The target was a DNA primase/polymerase bifunctional N-terminal domain-containing protein from Actinomycetes, possibly just one domain of it.

Target sequence: MPNWVCADGKRPIQVDGSPASSTMPSTWSSFAEVLASNAGDGYGFMLGHGSGIGCHDLDNAFNDAGRLEPWAVDVLAAIESPIFAEVSQSGRGLHVFVHAVEVRGFRRSMPNGGGHEFYSRGRFIRTTGNVWSWF

Starting antibody Fv, numbered sequentially along each chain: VH: DVQLKQSGPGLVQPSQSLSITCTVSGFSLANNVIHWVRQSPGKGLEWLGVIETDDKKYYNAAFISRLTISKDNSKSQVFFKMNSLQANDTGIYYCGRLAAVRKKSYWGQGTSVTVSS VL: DIQMTQTTSSLSASLGDRVTISCRASQDLDNLVNWYQQKPDGTVKLLIYYADRLGSGVPSRFSGSGSGTDYSLTISNLEQEDIATYFCQQGYSKQQTFGGGTKLEIK

Every structure here was computed, and every statement about binding is a prediction drawn from a modelled interface, with nothing measured.

## Variant 1: heavy-chain K103P

The starting design served as the first template, the best design so far against which a swap was judged. Its heavy-chain K103, in CDR-H3, lay against target A77 and A78. Swapping it for proline probably left the antibody binding the target more tightly.

P103 kept the contact with A77 and gave up A78. Alanine side chains offer a lysine no charged partner, so a compact nonpolar ring may have suited this patch better, and it may also have stiffened the loop. K103P was carried forward into the template.

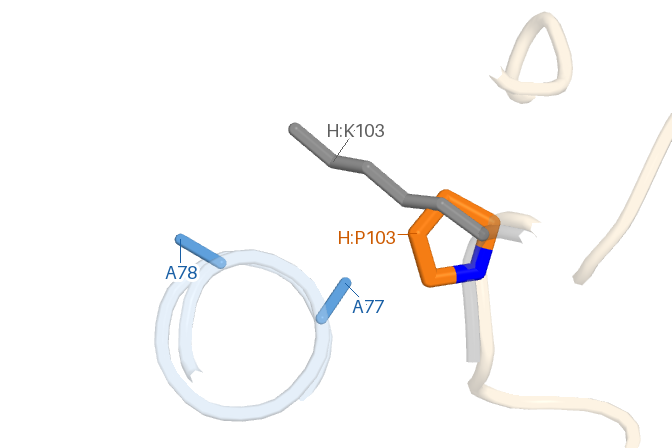
Heavy-chain K103P beside target A77 and A78, with the old side chain in gray, the new one in orange and target residues in blue. Dashes in these pictures mark polar contacts in a single prediction; the discussion ignores those that don't recur across predictions.

## Variant 2: heavy-chain T53R

Heavy-chain T53, in CDR-H2, only grazed target S133. For binding to the target, T53R was predicted to be detrimental.

The arginine merely brushed target S133 and F135, and the pose shifted. Heavy-chain R102 left target W134 and hydrogen-bonded to the backbone of target E80, while light-chain L32 came to rest on W134. The long cation had found no acidic partner, and the rearrangement apparently cost more than it returned. The swap was dropped.

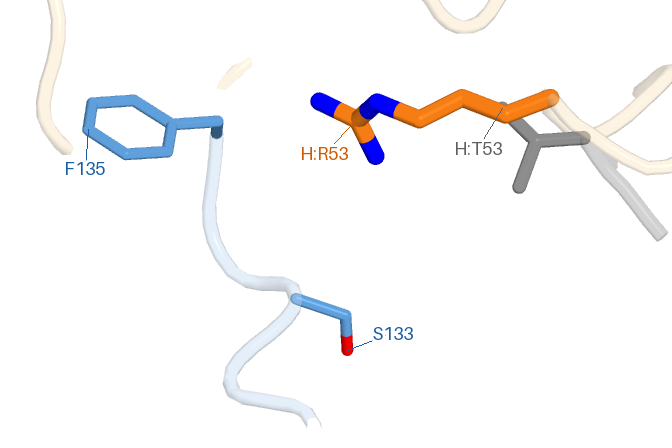
Heavy-chain T53R near target S133 and F135, with the old binder superimposed on the new pose.

## Variant 3: heavy-chain E52R

The neighbouring heavy-chain E52 also made only glancing contact with target S133. With the charge-reversing swap E52R, the antibody likely ranked below the template as a binder.

R52 skimmed target S133 and F135 without gaining a firm hold. Such faint contacts did little to explain the decline, though neither CDR-H2 result suggested that this edge of the site welcomed positive charge. E52 stayed.

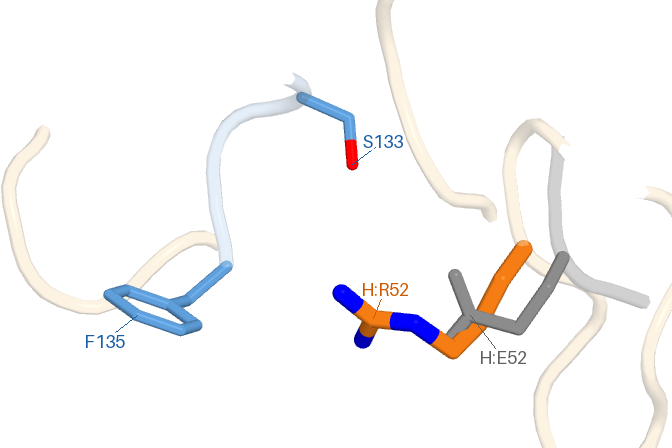
Heavy-chain E52R near target S133 and F135.

## Variant 4: heavy-chain N32Y

Heavy-chain N32, in CDR-H1, sat just within reach of target S133 and W134. When N32Y was introduced into the template, predicted binding declined.

The tyrosine pressed against target P82 and hydrogen-bonded to the backbone of target E80. Heavy-chain R102 also gained hydrogen bonds to the backbone of target L76 and I79. These gains did not account for the outcome, although the bulky ring may have been awkward to accommodate. The swap was not kept.

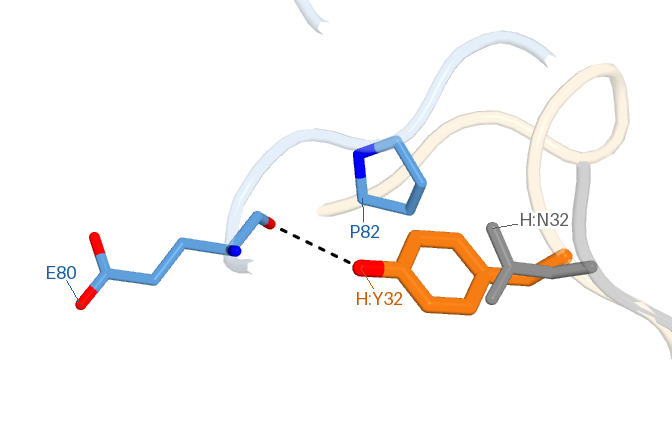
Heavy-chain N32Y with target E80 and P82, the old binder overlaid on the new pose.

## Variant 5: light-chain R53V

Light-chain R53, in CDR-L2, formed a salt bridge with target D74, an acidic residue on a helix. Next to the template, the R53V variant was predicted to bind far worse.

The modelling could not place the antibody on the target with confidence, so no new contacts could be assigned. Valine is short and uncharged and cannot pair with an aspartate, which made loss of the salt bridge the likely cause. The template kept R53.

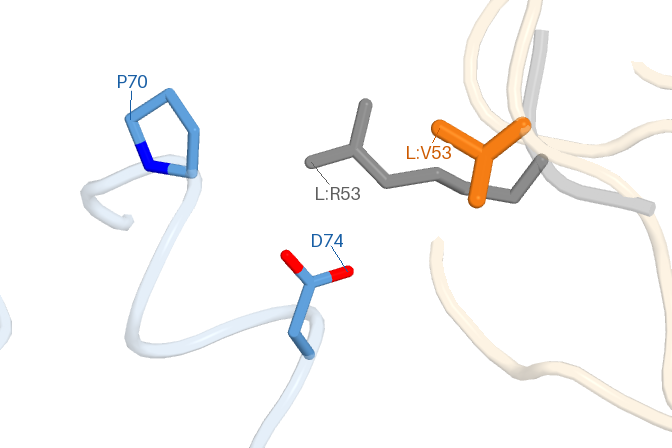
Light-chain R53V near target P70 and D74, with the variant superimposed on the template's pose.

## Variant 6: heavy-chain N31S

In the template, heavy-chain N31 of CDR-H1 nestled against target F84, A85 and W134. It hydrogen-bonded to the backbone of target A85 and W132, and its own backbone bonded to that of W134. N31S probably left the antibody binding about as tightly as before.

The serine had only faint contact with target P82, I83, S133 and W134, and the hydrogen bonds were gone. The contacts did not explain why so large a local loss made so little difference. With no gain, the template stayed as it was.

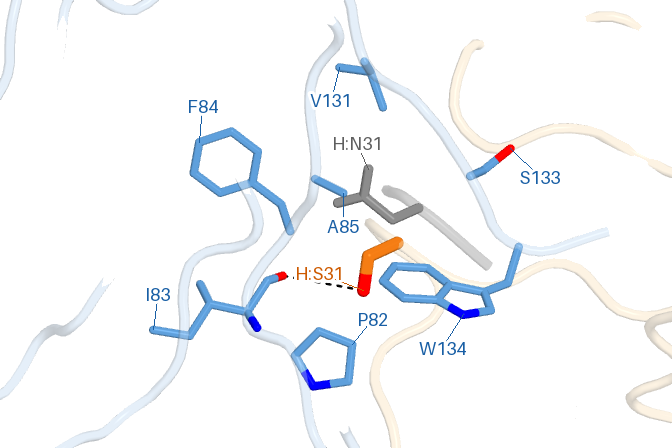
Heavy-chain N31S among target P82, I83, F84, A85, V131, S133 and W134.

## Variant 7: heavy-chain V101F

Heavy-chain V101, in CDR-H3, rested on target V73. The model rated V101F as detrimental to binding.

The phenylalanine kept V73 and also reached target L68, W132 and W134. An aromatic ring is chemically at home among such hydrophobic residues, so the trouble was more plausibly its size, which may have crowded the spot or strained the loop. V101 was retained.

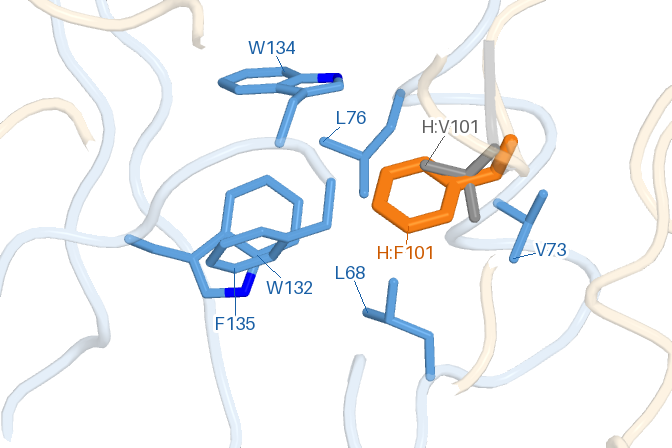
Heavy-chain V101F among target L68, V73, L76, W132, W134 and F135.

## Variant 8: heavy-chain N31K

This swap put lysine in place of heavy-chain N31, which lay against target F84, A85 and W134 and hydrogen-bonded to the backbone of A85, W132 and W134. With N31K, the antibody likely ranked far below the template as a binder.

No reliable binding pose emerged. Serine had been tolerated in this template without those hydrogen bonds, so their loss alone was an unlikely explanation. More probably, a long, charged side chain could not fit into a close, largely nonpolar space. The swap was discarded.

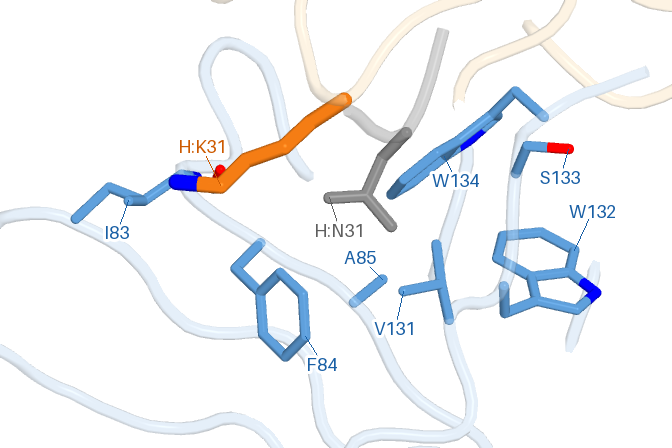
Heavy-chain N31K overlaid on the template's pose, with target I83, F84, A85, V131, W132, S133 and W134.

## Variant 9: light-chain R53S

Here serine replaced light-chain R53, the salt-bridge partner of target D74. When R53S entered the template, computed binding fell sharply.

As with valine, the complex had no trustworthy pose. Serine is polar and can donate a hydrogen bond, but it has neither the reach nor the charge of arginine, so polarity alone seemed insufficient opposite D74. The template was unchanged.

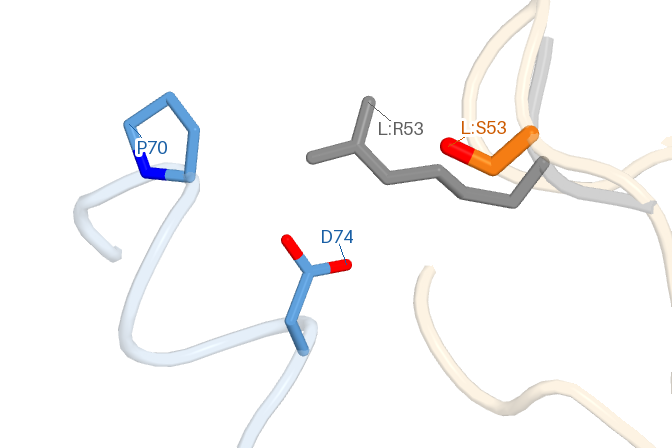
Light-chain R53S near target P70 and D74, with the variant laid over the template's pose.

## Variant 10: light-chain R53L

Leucine was next to stand in for light-chain R53 and its ion pair with target D74. Compared with the template, the R53L variant was expected to bind much more weakly.

Its placement on the target was again uncertain. Leucine restored some of the length and nonpolar bulk of arginine, to no avail. All the replacements at this position lacked a positive charge, which pointed to the salt bridge as an anchor for the whole pose. R53 remained.

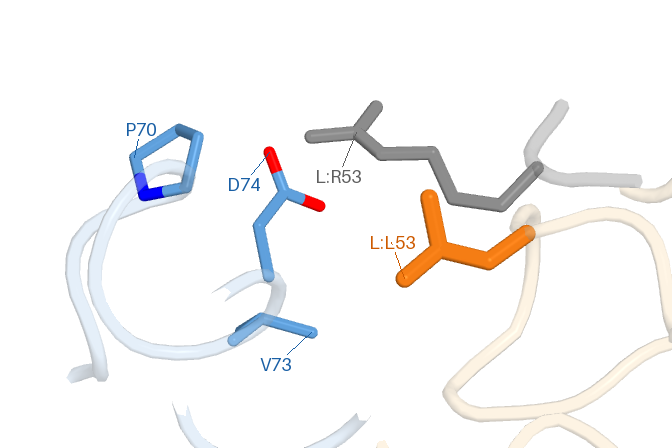
Light-chain R53L near target P70, V73 and D74.

## Variant 11: heavy-chain V101W

Heavy-chain V101, which sat on target V73, was swapped for tryptophan. V101W probably left the antibody binding less tightly.

The indole spread across target L68, V73, L76, W132 and W134. Like phenylalanine, it touched more of the hydrophobic patch without a predicted benefit, consistent with a space better matched to a small branched side chain. The swap was set aside.

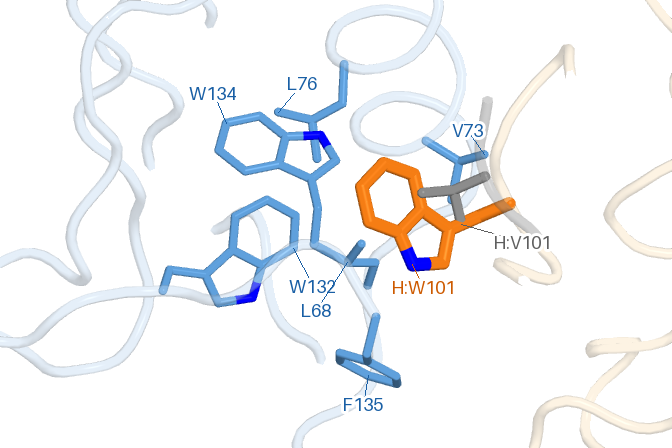
Heavy-chain V101W among target L68, V73, L76, W132, W134 and F135.

## Variant 12: heavy-chain A100P

In the template, heavy-chain A100 of CDR-H3 made only slight contact with target F135, the last residue of the target sequence. For binding to the target, A100P was predicted to be beneficial.

P100 settled against F135. Proline rings often stack well on aromatic side chains, and the restricted backbone may also have helped hold CDR-H3 in its bound shape. A100P joined K103P in the template.

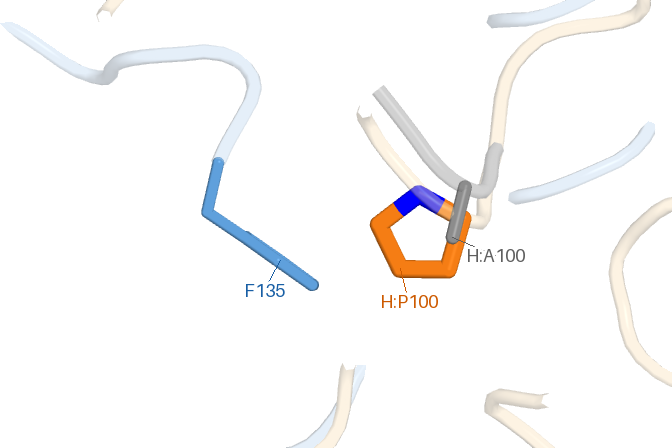
Heavy-chain A100P beside target F135.

## Variant 13: heavy-chain N32Y

N32Y was tried again on the updated template, where heavy-chain N32 still only brushed target S133 and W134. With this swap, the antibody likely ranked below the template.

The tyrosine lay against target P82 and F135, and the pose moved. Heavy-chain R102 gained a hydrogen bond to the backbone of target I79, but heavy-chain N31 lost its bonds to the backbone of target A85, W132 and W134. In both templates the ring reached P82 and R102 found new partners, suggesting that the added bulk disturbed the surrounding fit. N32 stayed.

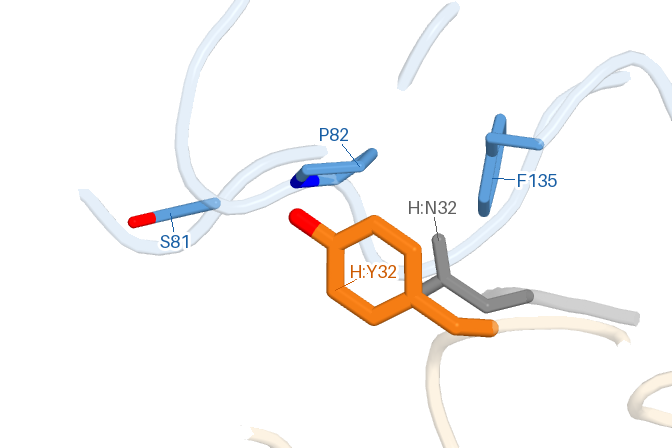
Heavy-chain N32Y with target S81, P82 and F135, the old binder superimposed on the new pose.

## Variant 14: heavy-chain N31S

Heavy-chain N31 now lay against target F84 and W134 and still hydrogen-bonded to the backbone of target A85, W132 and W134. When N31S was introduced into this template, modelled binding declined.

The serine instead contacted target P82 and I83 and hydrogen-bonded to the P82 backbone, while light-chain L32 lost its hold on target F135. The same swap had been neutral before A100P, so the value of N31 seemed to depend on context. Perhaps the stiffer CDR-H3 left less freedom to compensate. The template kept N31.

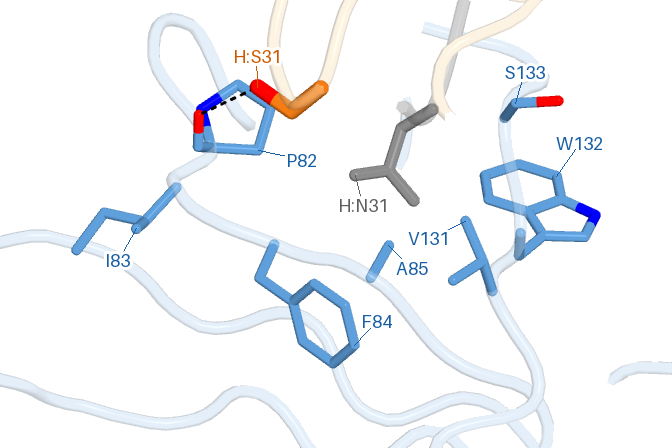
Heavy-chain N31S among target P82, I83, F84, A85, V131, W132 and S133.

## Variant 15: light-chain L32Y

Light-chain L32, in CDR-L1, leaned on target F135. Next to the template, the L32Y variant was predicted to bind better.

The tyrosine kept F135 and also reached target R67. Nearby, light-chain Y92 exchanged its earlier hydrogen bond to R67 for one made through its own backbone. A tyrosine ring can lie against both a phenyl ring and an arginine, and bridging the two probably explained the gain. L32Y was carried forward.

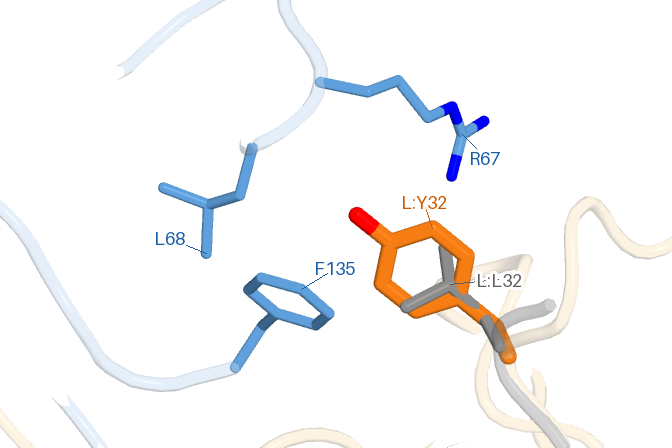
Light-chain L32Y with target R67, L68 and F135.

## The final design and what the target wants

The best design combined heavy-chain A100P and K103P with light-chain L32Y. It was predicted to bind far better than the starting antibody, and its interface was modelled with confidence.

Final sequence: VH: DVQLKQSGPGLVQPSQSLSITCTVSGFSLANNVIHWVRQSPGKGLEWLGVIETDDKKYYNAAFISRLTISKDNSKSQVFFKMNSLQANDTGIYYCGRLAPVRPKSYWGQGTSVTVSS VL: DIQMTQTTSSLSASLGDRVTISCRASQDLDNYVNWYQQKPDGTVKLLIYYADRLGSGVPSRFSGSGSGTDYSLTISNLEQEDIATYFCQQGYSKQQTFGGGTKLEIK

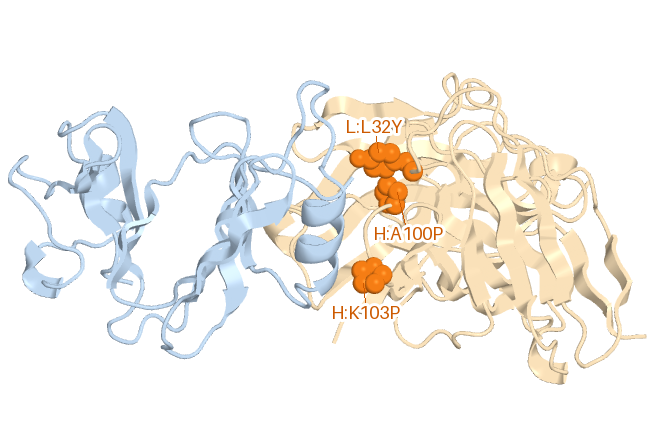
The whole final complex, with the target in pale blue, the binder in pale orange and the side chains that differ from the start as orange spheres.

Along the target helix, the predictions favored arginine at light-chain 53 opposite target D74, with none of the neutral replacements tolerated. Nonpolar contacts flanked that salt bridge: light-chain Y50 on target P70 and V73, heavy-chain V101 on target L68 and V73, and heavy-chain P103 and light-chain Y49 on target A77.

At the target's C-terminal end, they favored rings around F135, namely proline at heavy-chain 100 and tyrosine at light-chain 32, the latter sharing target R67 with light-chain Y92. Asparagine was the safest choice at heavy-chain 31, where it bonded to the target backbone at A85, W132 and W134. Heavy-chain V33 and H35 also met F135, and heavy-chain A99 and R102 met W134, though none of these was varied.

The predictions argued against large aromatics at heavy-chain 101, tyrosine at heavy-chain 32, lysine at heavy-chain 31 and arginine at heavy-chain 52 or 53. Extra contacts alone were a poor guide, and the favored swaps were those that refined the fit at existing contacts while preserving the salt bridge to target D74.